# Mutational analysis of a minibinder against a DUF3006 protein

The target was a DUF3006 domain-containing protein from Bacillaceae.

Target sequence: MAEKAVLDRIEDGKHAVLLIGDEEKEKIIPSSELPEGSKEGMWFQVDLEDSKIVKISIDQAETKKREKRISDKMAKLKKKKGGKF

Starting binder sequence: MYIEYDQKLMTRRLALRELAEEGYTILSRRKNSILALREEDGVKVLAAVLSAGGKGPAAFAIMRFHDVSDDDIEDIADAVAEIDEDDEDDDQ

In silico complex, binder last:
Amino acid sequence: MAEKAVLDRIEDGKHAVLLIGDEEKEKIIPSSELPEGSKEGMWFQVDLEDSKIVKISIDQAETKKREKRISDKMAKLKKKKGGKF
Amino acid sequence: MYIEYDQKLMTRRLALRELAEEGYTILSRRKNSILALREEDGVKVLAAVLSAGGKGPAAFAIMRFHDVSDDDIEDIADAVAEIDEDDEDDDQ
Repeated sequence: MAEKAVLDRIEDGKHAVLLIGDEEKEKIIPSSELPEGSKEGMWFQVDLEDSKIVKISIDQAETKKREKRISDKMAKLKKKKGGKF
Repeated sequence: MYIEYDQKLMTRRLALRELAEEGYTILSRRKNSILALREEDGVKVLAAVLSAGGKGPAAFAIMRFHDVSDDDIEDIADAVAEIDEDDEDDDQ
């Protein structure tokens, strides 16, 4: 089952804590299992089988979507405060 | 007032950690936004943590309003609340 996830933190340099799905359920994997170039705050596609991550890949498209949505929100906030600050 | 922001995405935990490390006091905590304030040498900085909705975990980014007055803080808080309401409607 494919889900979207985010890398929340790396503990002790060894354990990656992922938040998975809309419920943001924590799942811990060895940091060595992360794709090369992974960083905290990146979004991922994960495939789950029996509550285990069996595939993980970086989701650049999702990251860009989130950046765009935040950028749009920031622009709305600047407009409501009277436009150009 | 000076506005500082970037597109650095964070989880809620990372955003709260960054605010705590910088000495902010949390003013409000909502599902889609956090407001926090710090003061240094009589200068106030208001941080607005905004979420990007979508399927999967929520994403957050910090926007900082430097040298804000109490009126500015109230105005910004109202604007964030309106954006949160609009964002929820768009998700429906």

All structures were predicted, and every binding outcome was computed from them rather than measured.

## Trial 1: L9Y/A52W/A59Y/F65W

The starting binder, the first template, received four large aromatic side chains. Its Leu9, Ala52 and Ala59 all touched target Arg66, with Leu9 and Ala59 also meeting Trp43, while Phe65 lay against target Leu77 and Phe85. In the prediction, the variant looked like a far worse binder than the template. It could not be placed reliably on the target. Crowding around Arg66 was a plausible cause, although no single mutation could be blamed.

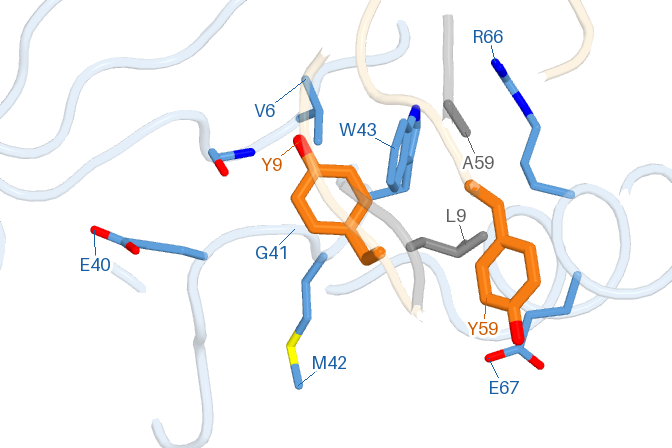
L9Y and A59Y overlaid on the template's pose near target Trp43, Arg66 and Glu67, with old side chains gray, new ones orange and target residues blue. These views use one predicted model apiece and draw its polar contacts as dashes; the text follows the consensus of the predictions, so the two can differ.

## Trial 2: E18V/A59S

Binder Glu18, in the first helix, had no stable target contact, and the loop residue Ala59 rested on target Trp43 and Arg66. When E18V/A59S was introduced, predicted binding improved, and the variant became the template. Ser59 hydrogen-bonded to both target residues, while Val18 made no lasting contact. A small hydroxyl group probably suited the indole and guanidinium groups there, though its effect was not isolated.

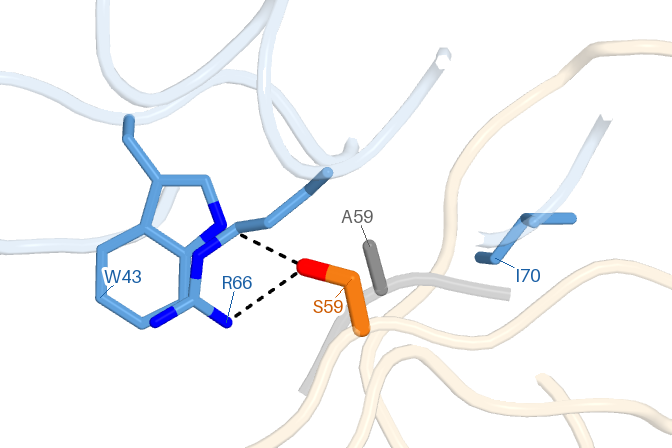
A59S beside target Trp43, Arg66 and Ile70.

## Trial 3: L9F/T11V/N32H/I62V

Binder Leu9 touched target Gly41, Arg66 and Glu67, and Thr11 lay on target Val6 and hydrogen-bonded to Asp8. Binder Asn32 and Ile62 were peripheral. The predicted affinity was classed as severely compromised. Phe9 met target Glu67 and Ile70, and Val11 touched target Asp8 and Leu19 without a hydrogen bond. The missing hydroxyl, the added bulk at position 9, or both may have been responsible.

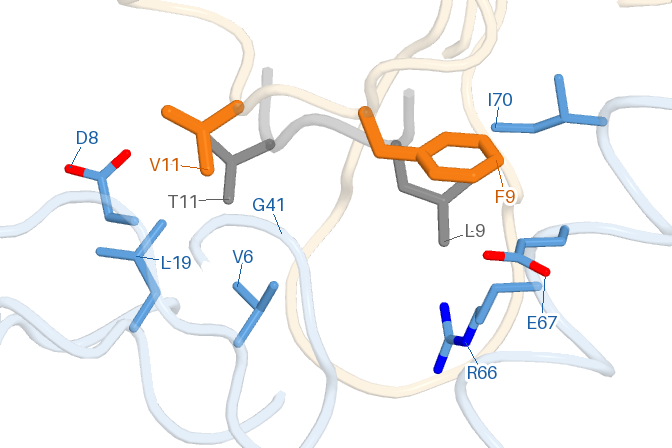
L9F and T11V among target Val6, Asp8, Leu19, Glu67 and Ile70.

## Trial 4: Y5F/D72P

Binder Tyr5 leaned on target Met74, and Asp72, in the second helix, grazed target Lys81. Per the model, Y5F/D72P probably impaired recognition of the target. Phe5 kept the methionine contact and Pro72 brushed target Phe85, which binder Ile3 no longer touched. Proline lacks a backbone amide hydrogen and may have disturbed the helix, but a role for the tyrosine hydroxyl was not excluded.

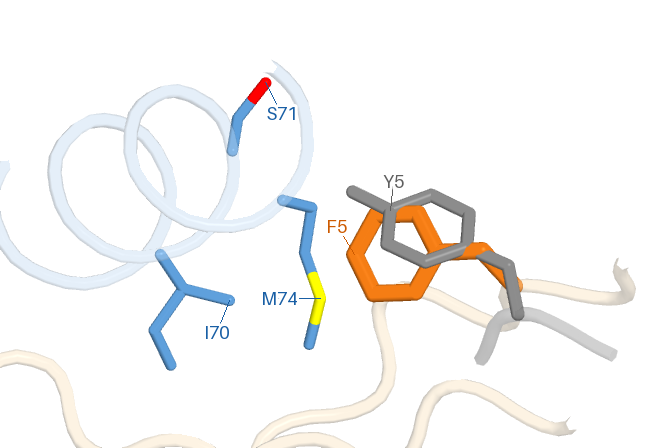
Y5F near target Ile70, Ser71 and Met74.

## Trial 5: L50G/E82D

The binder's strand residue Leu50 lay against target Lys73 and Met74, and Glu82 formed a salt bridge with target Lys80. The modelled variant looked like neither a better nor a worse binder than the template and was not retained. Gly50 gave up most of the packing, while Asp82 preserved the salt bridge. The leucine side chain therefore seemed dispensable despite its place in the interface.

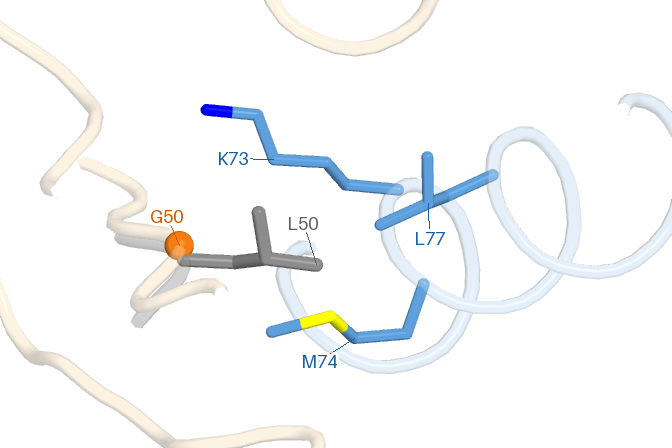
L50G opposite target Lys73, Met74 and Leu77.

## Trial 6: K8T/S59D

Binder Lys8 only skimmed target Glu40, whereas Ser59 hydrogen-bonded to target Trp43 and Arg66. With K8T/S59D in the template, computed binding declined. Thr8 had no stable contact, and Asp59 kept a bond to Trp43 and formed a salt bridge with Arg66. The new ion pair may not have repaid the cost of stripping water from a carboxylate. Binder Ile3, Arg13 and Leu14 also lost packing contacts.

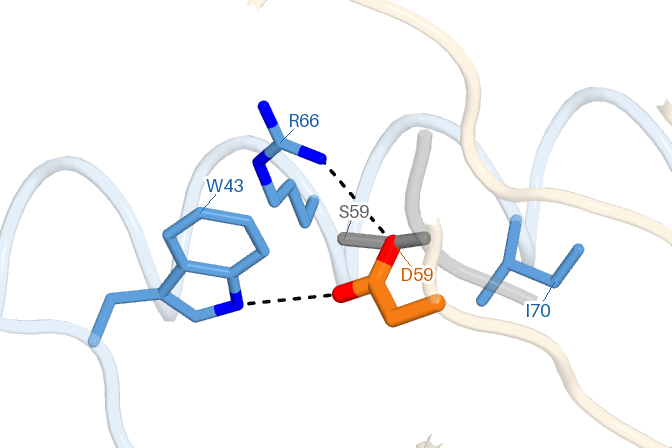
S59D with target Trp43, Arg66 and Ile70.

## Trial 7: K55S/E82I

The binder's loop residue Lys55 made marginal contact with target Arg66, and Glu82 paired with target Lys80. Predicted affinity was essentially unaltered, and the template was kept. Ser55 touched target Lys4 and made a backbone hydrogen bond to Arg66, while Ile82 still lay on Lys80. Either the lost salt bridge mattered little or the new loop contacts offset it.

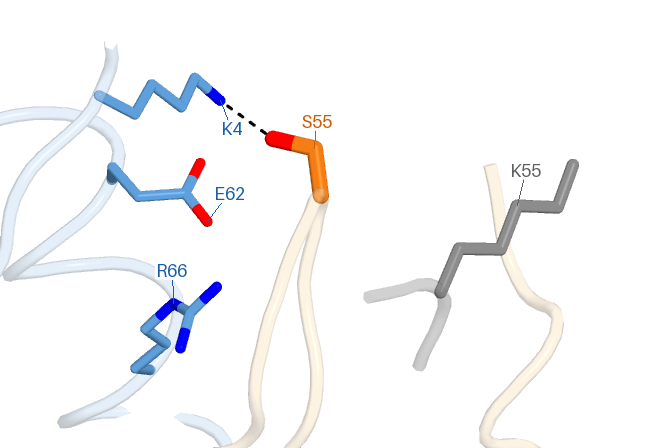
K55S near target Lys4, Glu62 and Arg66, with the old binder overlaid on the new pose.

## Trial 8: L14T/D75L

Leu14, in the binder's first helix, touched target Glu40, and Asp75, in the second, formed a salt bridge with target Lys81. According to the model, L14T/D75L probably enhanced recognition, and both mutations were carried forward. Thr14 hydrogen-bonded to the backbone and side chain of target Asp8, whereas Leu75 only grazed target Lys84. Supplying Asp8 with another hydroxyl partner, alongside binder Thr11, was the likelier source of the gain.

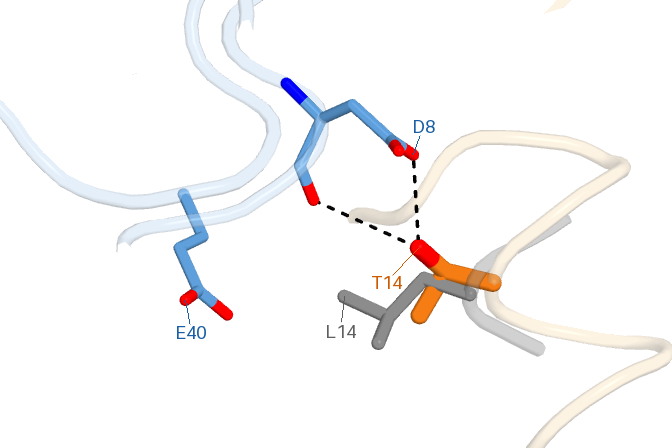
L14T beside target Asp8 and Glu40.

## Trial 9: L75A/D86E/D87A/D90E

All four mutations lay in the binder's second helix. Asp87 formed salt bridges with target Arg69 and Lys73, while Leu75, Asp86 and Asp90 made little or no contact. The variant looked like a better binder in the prediction and became the template. Glu86 paired with target Lys76 and Lys80, Ala87 gave up the earlier bridges, and Ala75 and Glu90 stayed peripheral. The longer reach of glutamate at position 86 may have helped, as may new packing of binder Ile3 and Met63 against target Lys78.

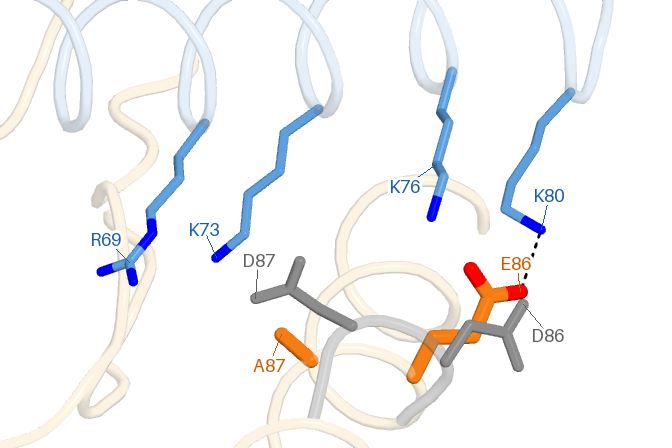
D87A and D86E along target Arg69, Lys73, Lys76 and Lys80.

## Trial 10: R17V/E90I

Binder Arg17 had no persistent contact, and Glu90 lightly touched target Lys76. When R17V/E90I was introduced, predicted binding declined sharply. Neither new side chain engaged the target, and binder Ser59 lost its hydrogen bond to target Arg66, among other shifts. Removing an acid near the lysine-rich target helix may have hurt, but the contacts did not explain so large a drop.

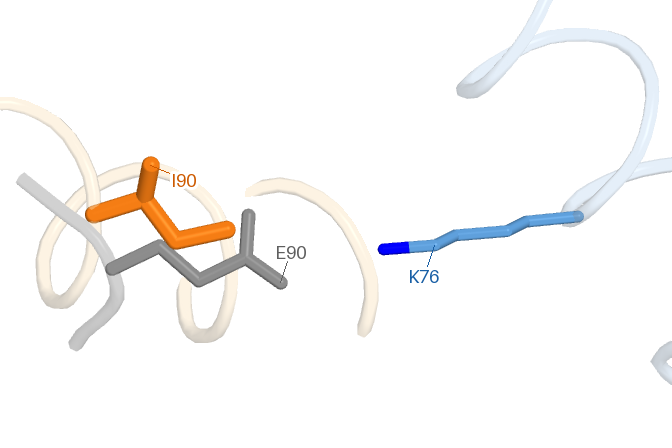
E90I near target Lys76.

## Trial 11: L9E/T14R/E86W/E90T

Binder Leu9 rested on target Gly41 and Glu67, Thr14 bonded to target Asp8, Glu86 bridged target Lys76 and Lys80, and Glu90 brushed Lys76. Computed affinity was severely compromised. Glu9 bonded to the backbone of Glu67, but Arg14 lost the Asp8 bonds, Trp86 merely lay against Lys76, and Thr90 had no stable partner. Binder Ser59 also lost both hydrogen bonds. The simultaneous loss of several polar anchors probably accounted for the result.

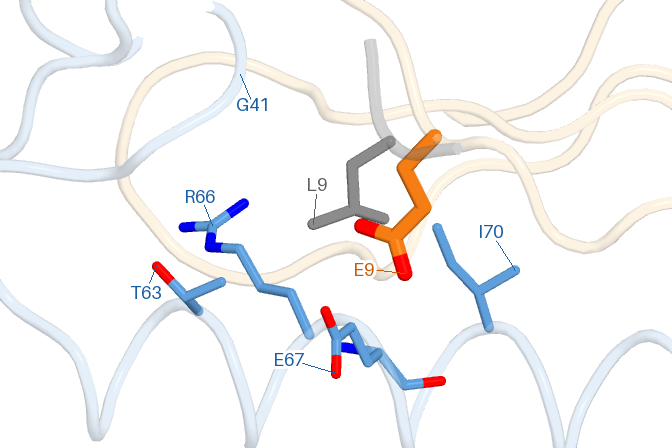
L9E among target Gly41, Thr63, Arg66, Glu67 and Ile70.

## Trial 12: E74R/E85A

Glu74 and Glu85, in the binder's second helix, had no lasting target contacts. Per the model, E74R/E85A probably left recognition intact, and the template stayed as it was. Neither replacement engaged the target, which suggested that charge mattered little at these two positions outside the interface.

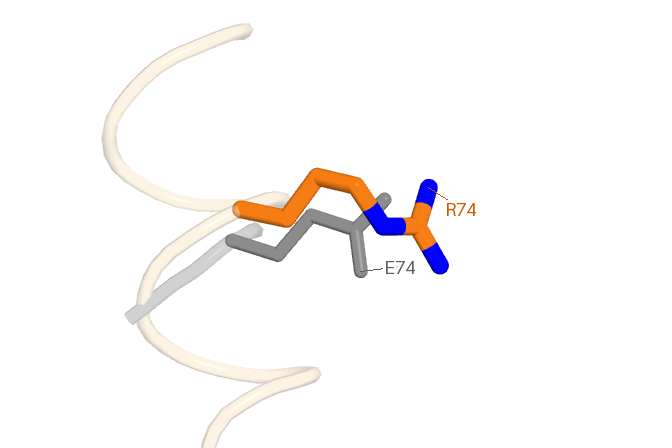
E74R, with no target residue close enough to be drawn.

## Trial 13: M1I/D71Q

Binder Met1 lay against target Phe85, while Asp71 had no regular partner on the target. The modelled variant looked like a worse binder than the template. Ile1 lost the Phe85 contact, and Gln71 added none. The long, flexible methionine probably reached the aromatic ring more easily than the shorter, branched isoleucine.

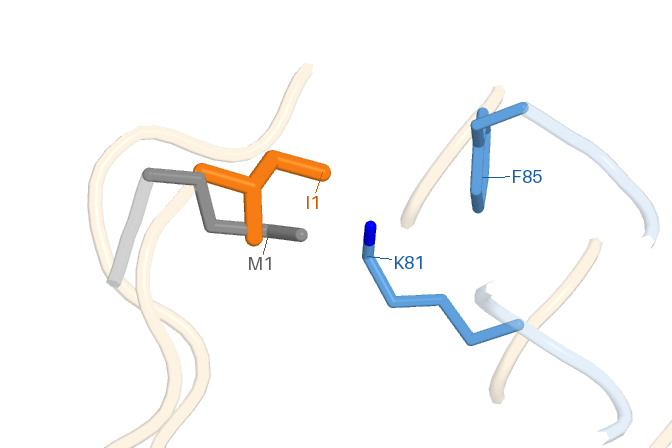
M1I near target Lys81 and Phe85.

## Trial 14: Y5R/E86I

Binder Tyr5 touched target Met74, and Glu86 paired with target Lys76 and Lys80. On introduction of Y5R/E86I, predicted binding declined. Arg5 still met Met74 but brought a positive charge close to target Lys78, and Ile86 lost both salt bridges. Each mutation plausibly worsened the electrostatic match to this basic helix.

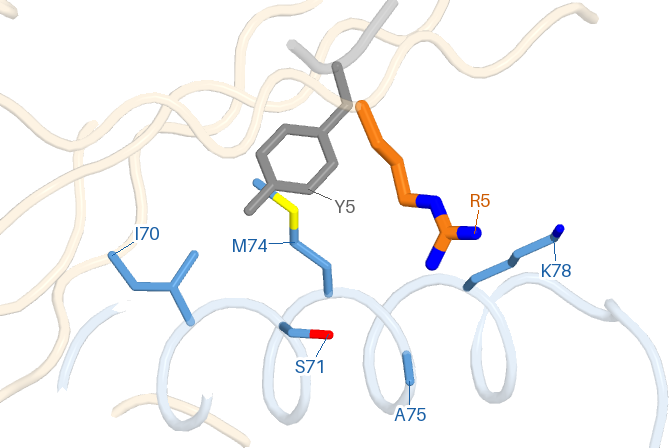
Y5R beside target Ser71, Met74 and Lys78.

## Trial 15: A58V/A79L

The binder's loop residue Ala58 grazed target Trp43 and Arg66, and the helical Ala79 sat against target Lys80. Predicted affinity was heavily compromised. Val58 remained marginal and Leu79 additionally reached target Leu77, but binder Ile83 lost contact with Lys80 and Ser59 lost its bond to Arg66. One or both larger side chains may have displaced their neighbors from a close fit.

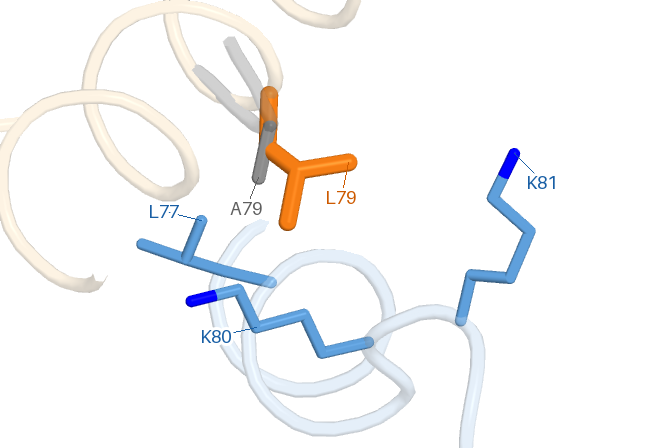
A79L against target Leu77, Lys80 and Lys81.

## Trial 16: R13Q/L50K/A52E/F60Y

Binder Arg13 paired with target Glu26 but lay near target Arg9. Leu50 touched target Lys73 and Met74, Ala52 met target Arg66, Arg69 and Ile70, and Phe60 skimmed Ile70. The model indicated that recognition was probably unchanged, and the variant was not adopted. Gln13 hydrogen-bonded to target Asp8, Glu52 formed salt bridges with Arg66 and Arg69, and Lys50 and Tyr60 kept their predecessors' contacts. Lost hydrogen bonds at binder Ser51 and Ser59, with reduced packing at Met63, may have cancelled these gains.

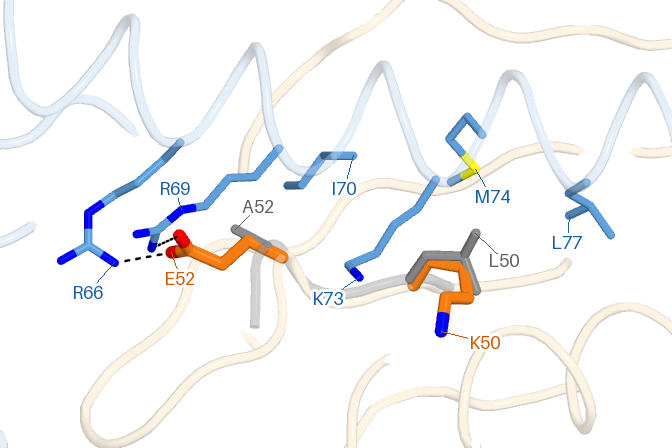
A52E and L50K facing target Arg66, Arg69, Ile70, Lys73 and Met74.

## Trial 17: D41N/V43K/A58S

Binder Asp41 and Val43 had no stable contacts, and Ala58 lay at the edge of target Trp43 and Arg66. In the prediction, the variant looked like a better binder, and it became the template. Ser58 remained marginal, and Asn41 and Lys43 stayed out of the interface, so the contacts did not explain the gain. Binder Ser59 lost its hydrogen bond to Arg66 here too, suggesting that this loss alone had not caused the earlier declines.

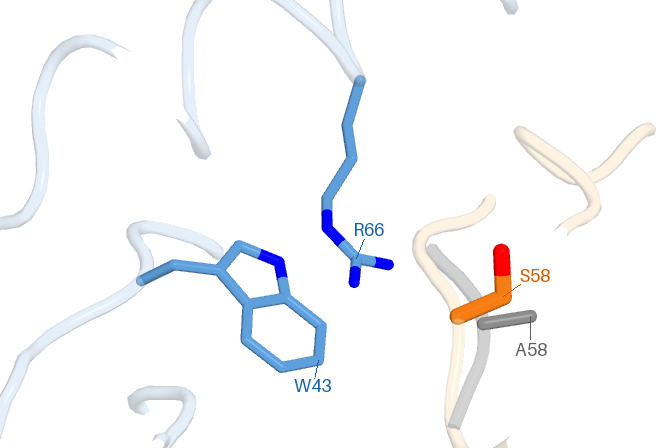
A58S beside target Trp43 and Arg66.

## Trial 18: N32H/E39T/E74R

The binder's loop residue Asn32 brushed target Lys73, while Glu39 and Glu74 made no persistent contact. When N32H/E39T/E74R was introduced, computed binding fell steeply. The contacts were unchanged and offered no explanation. E74R had been tolerated in trial 12, and N32H had accompanied the large decline in trial 3, so suspicion fell on His32 without clearing Thr39.

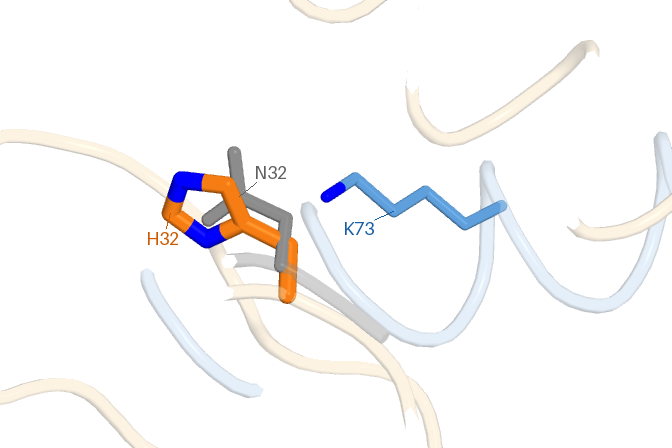
N32H near target Lys73.

## Final design and target preferences

The best design came from trial 17 and was predicted to bind far better than the starting binder. It carried L14T/E18V/D41N/V43K/A58S/A59S/D75A/D86E/D87A/D90E.

Final binder sequence: MYIEYDQKLMTRRTALRVLAEEGYTILSRRKNSILALREENGKKVLAAVLSAGGKGPSSFAIMRFHDVSDDDIEAIADAVAEIDEEAEDEDQ

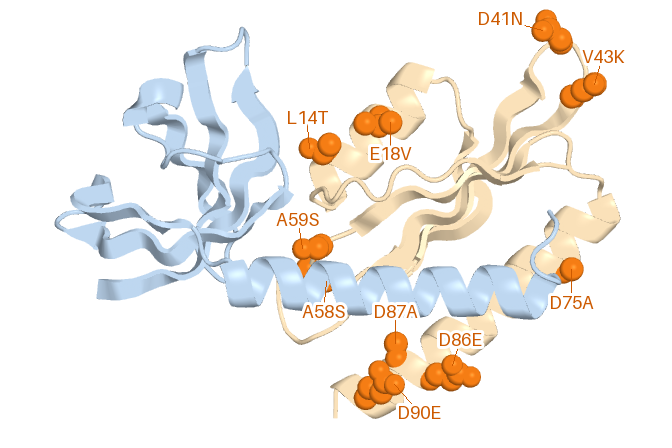
The final complex, with the target pale blue, the binder pale orange and side chains that differ from the start as orange spheres.

The predictions favored small hydroxyl side chains at two polar sites: binder Thr11 and Thr14 at target Asp8, and binder Ser59 at target Trp43 and Arg66. They also favored keeping a largely hydrophobic binder surface, formed by Met1, Tyr5, Ala61, Met63, Phe65, Val80 and Ile83, against target Ile70, Met74, Leu77 and Phe85, although several of these positions were never varied. Glutamate was preferred at binder position 86, facing target Lys76, whereas positions 50 and 82 tolerated varied chemistry.

The predictions argued against bulky replacements at binder positions 58, 59 and 79, aspartate at 59, arginine at 5 or 14, proline at 72, and replacement of Met1, Leu9 or Asn32. Because mutations were always tested in groups, these assignments remained inferences. Overall, the models favored compact hydrogen-bonding groups and selectively placed acids, while extra bulk or extra salt bridges did not reliably improve predicted binding.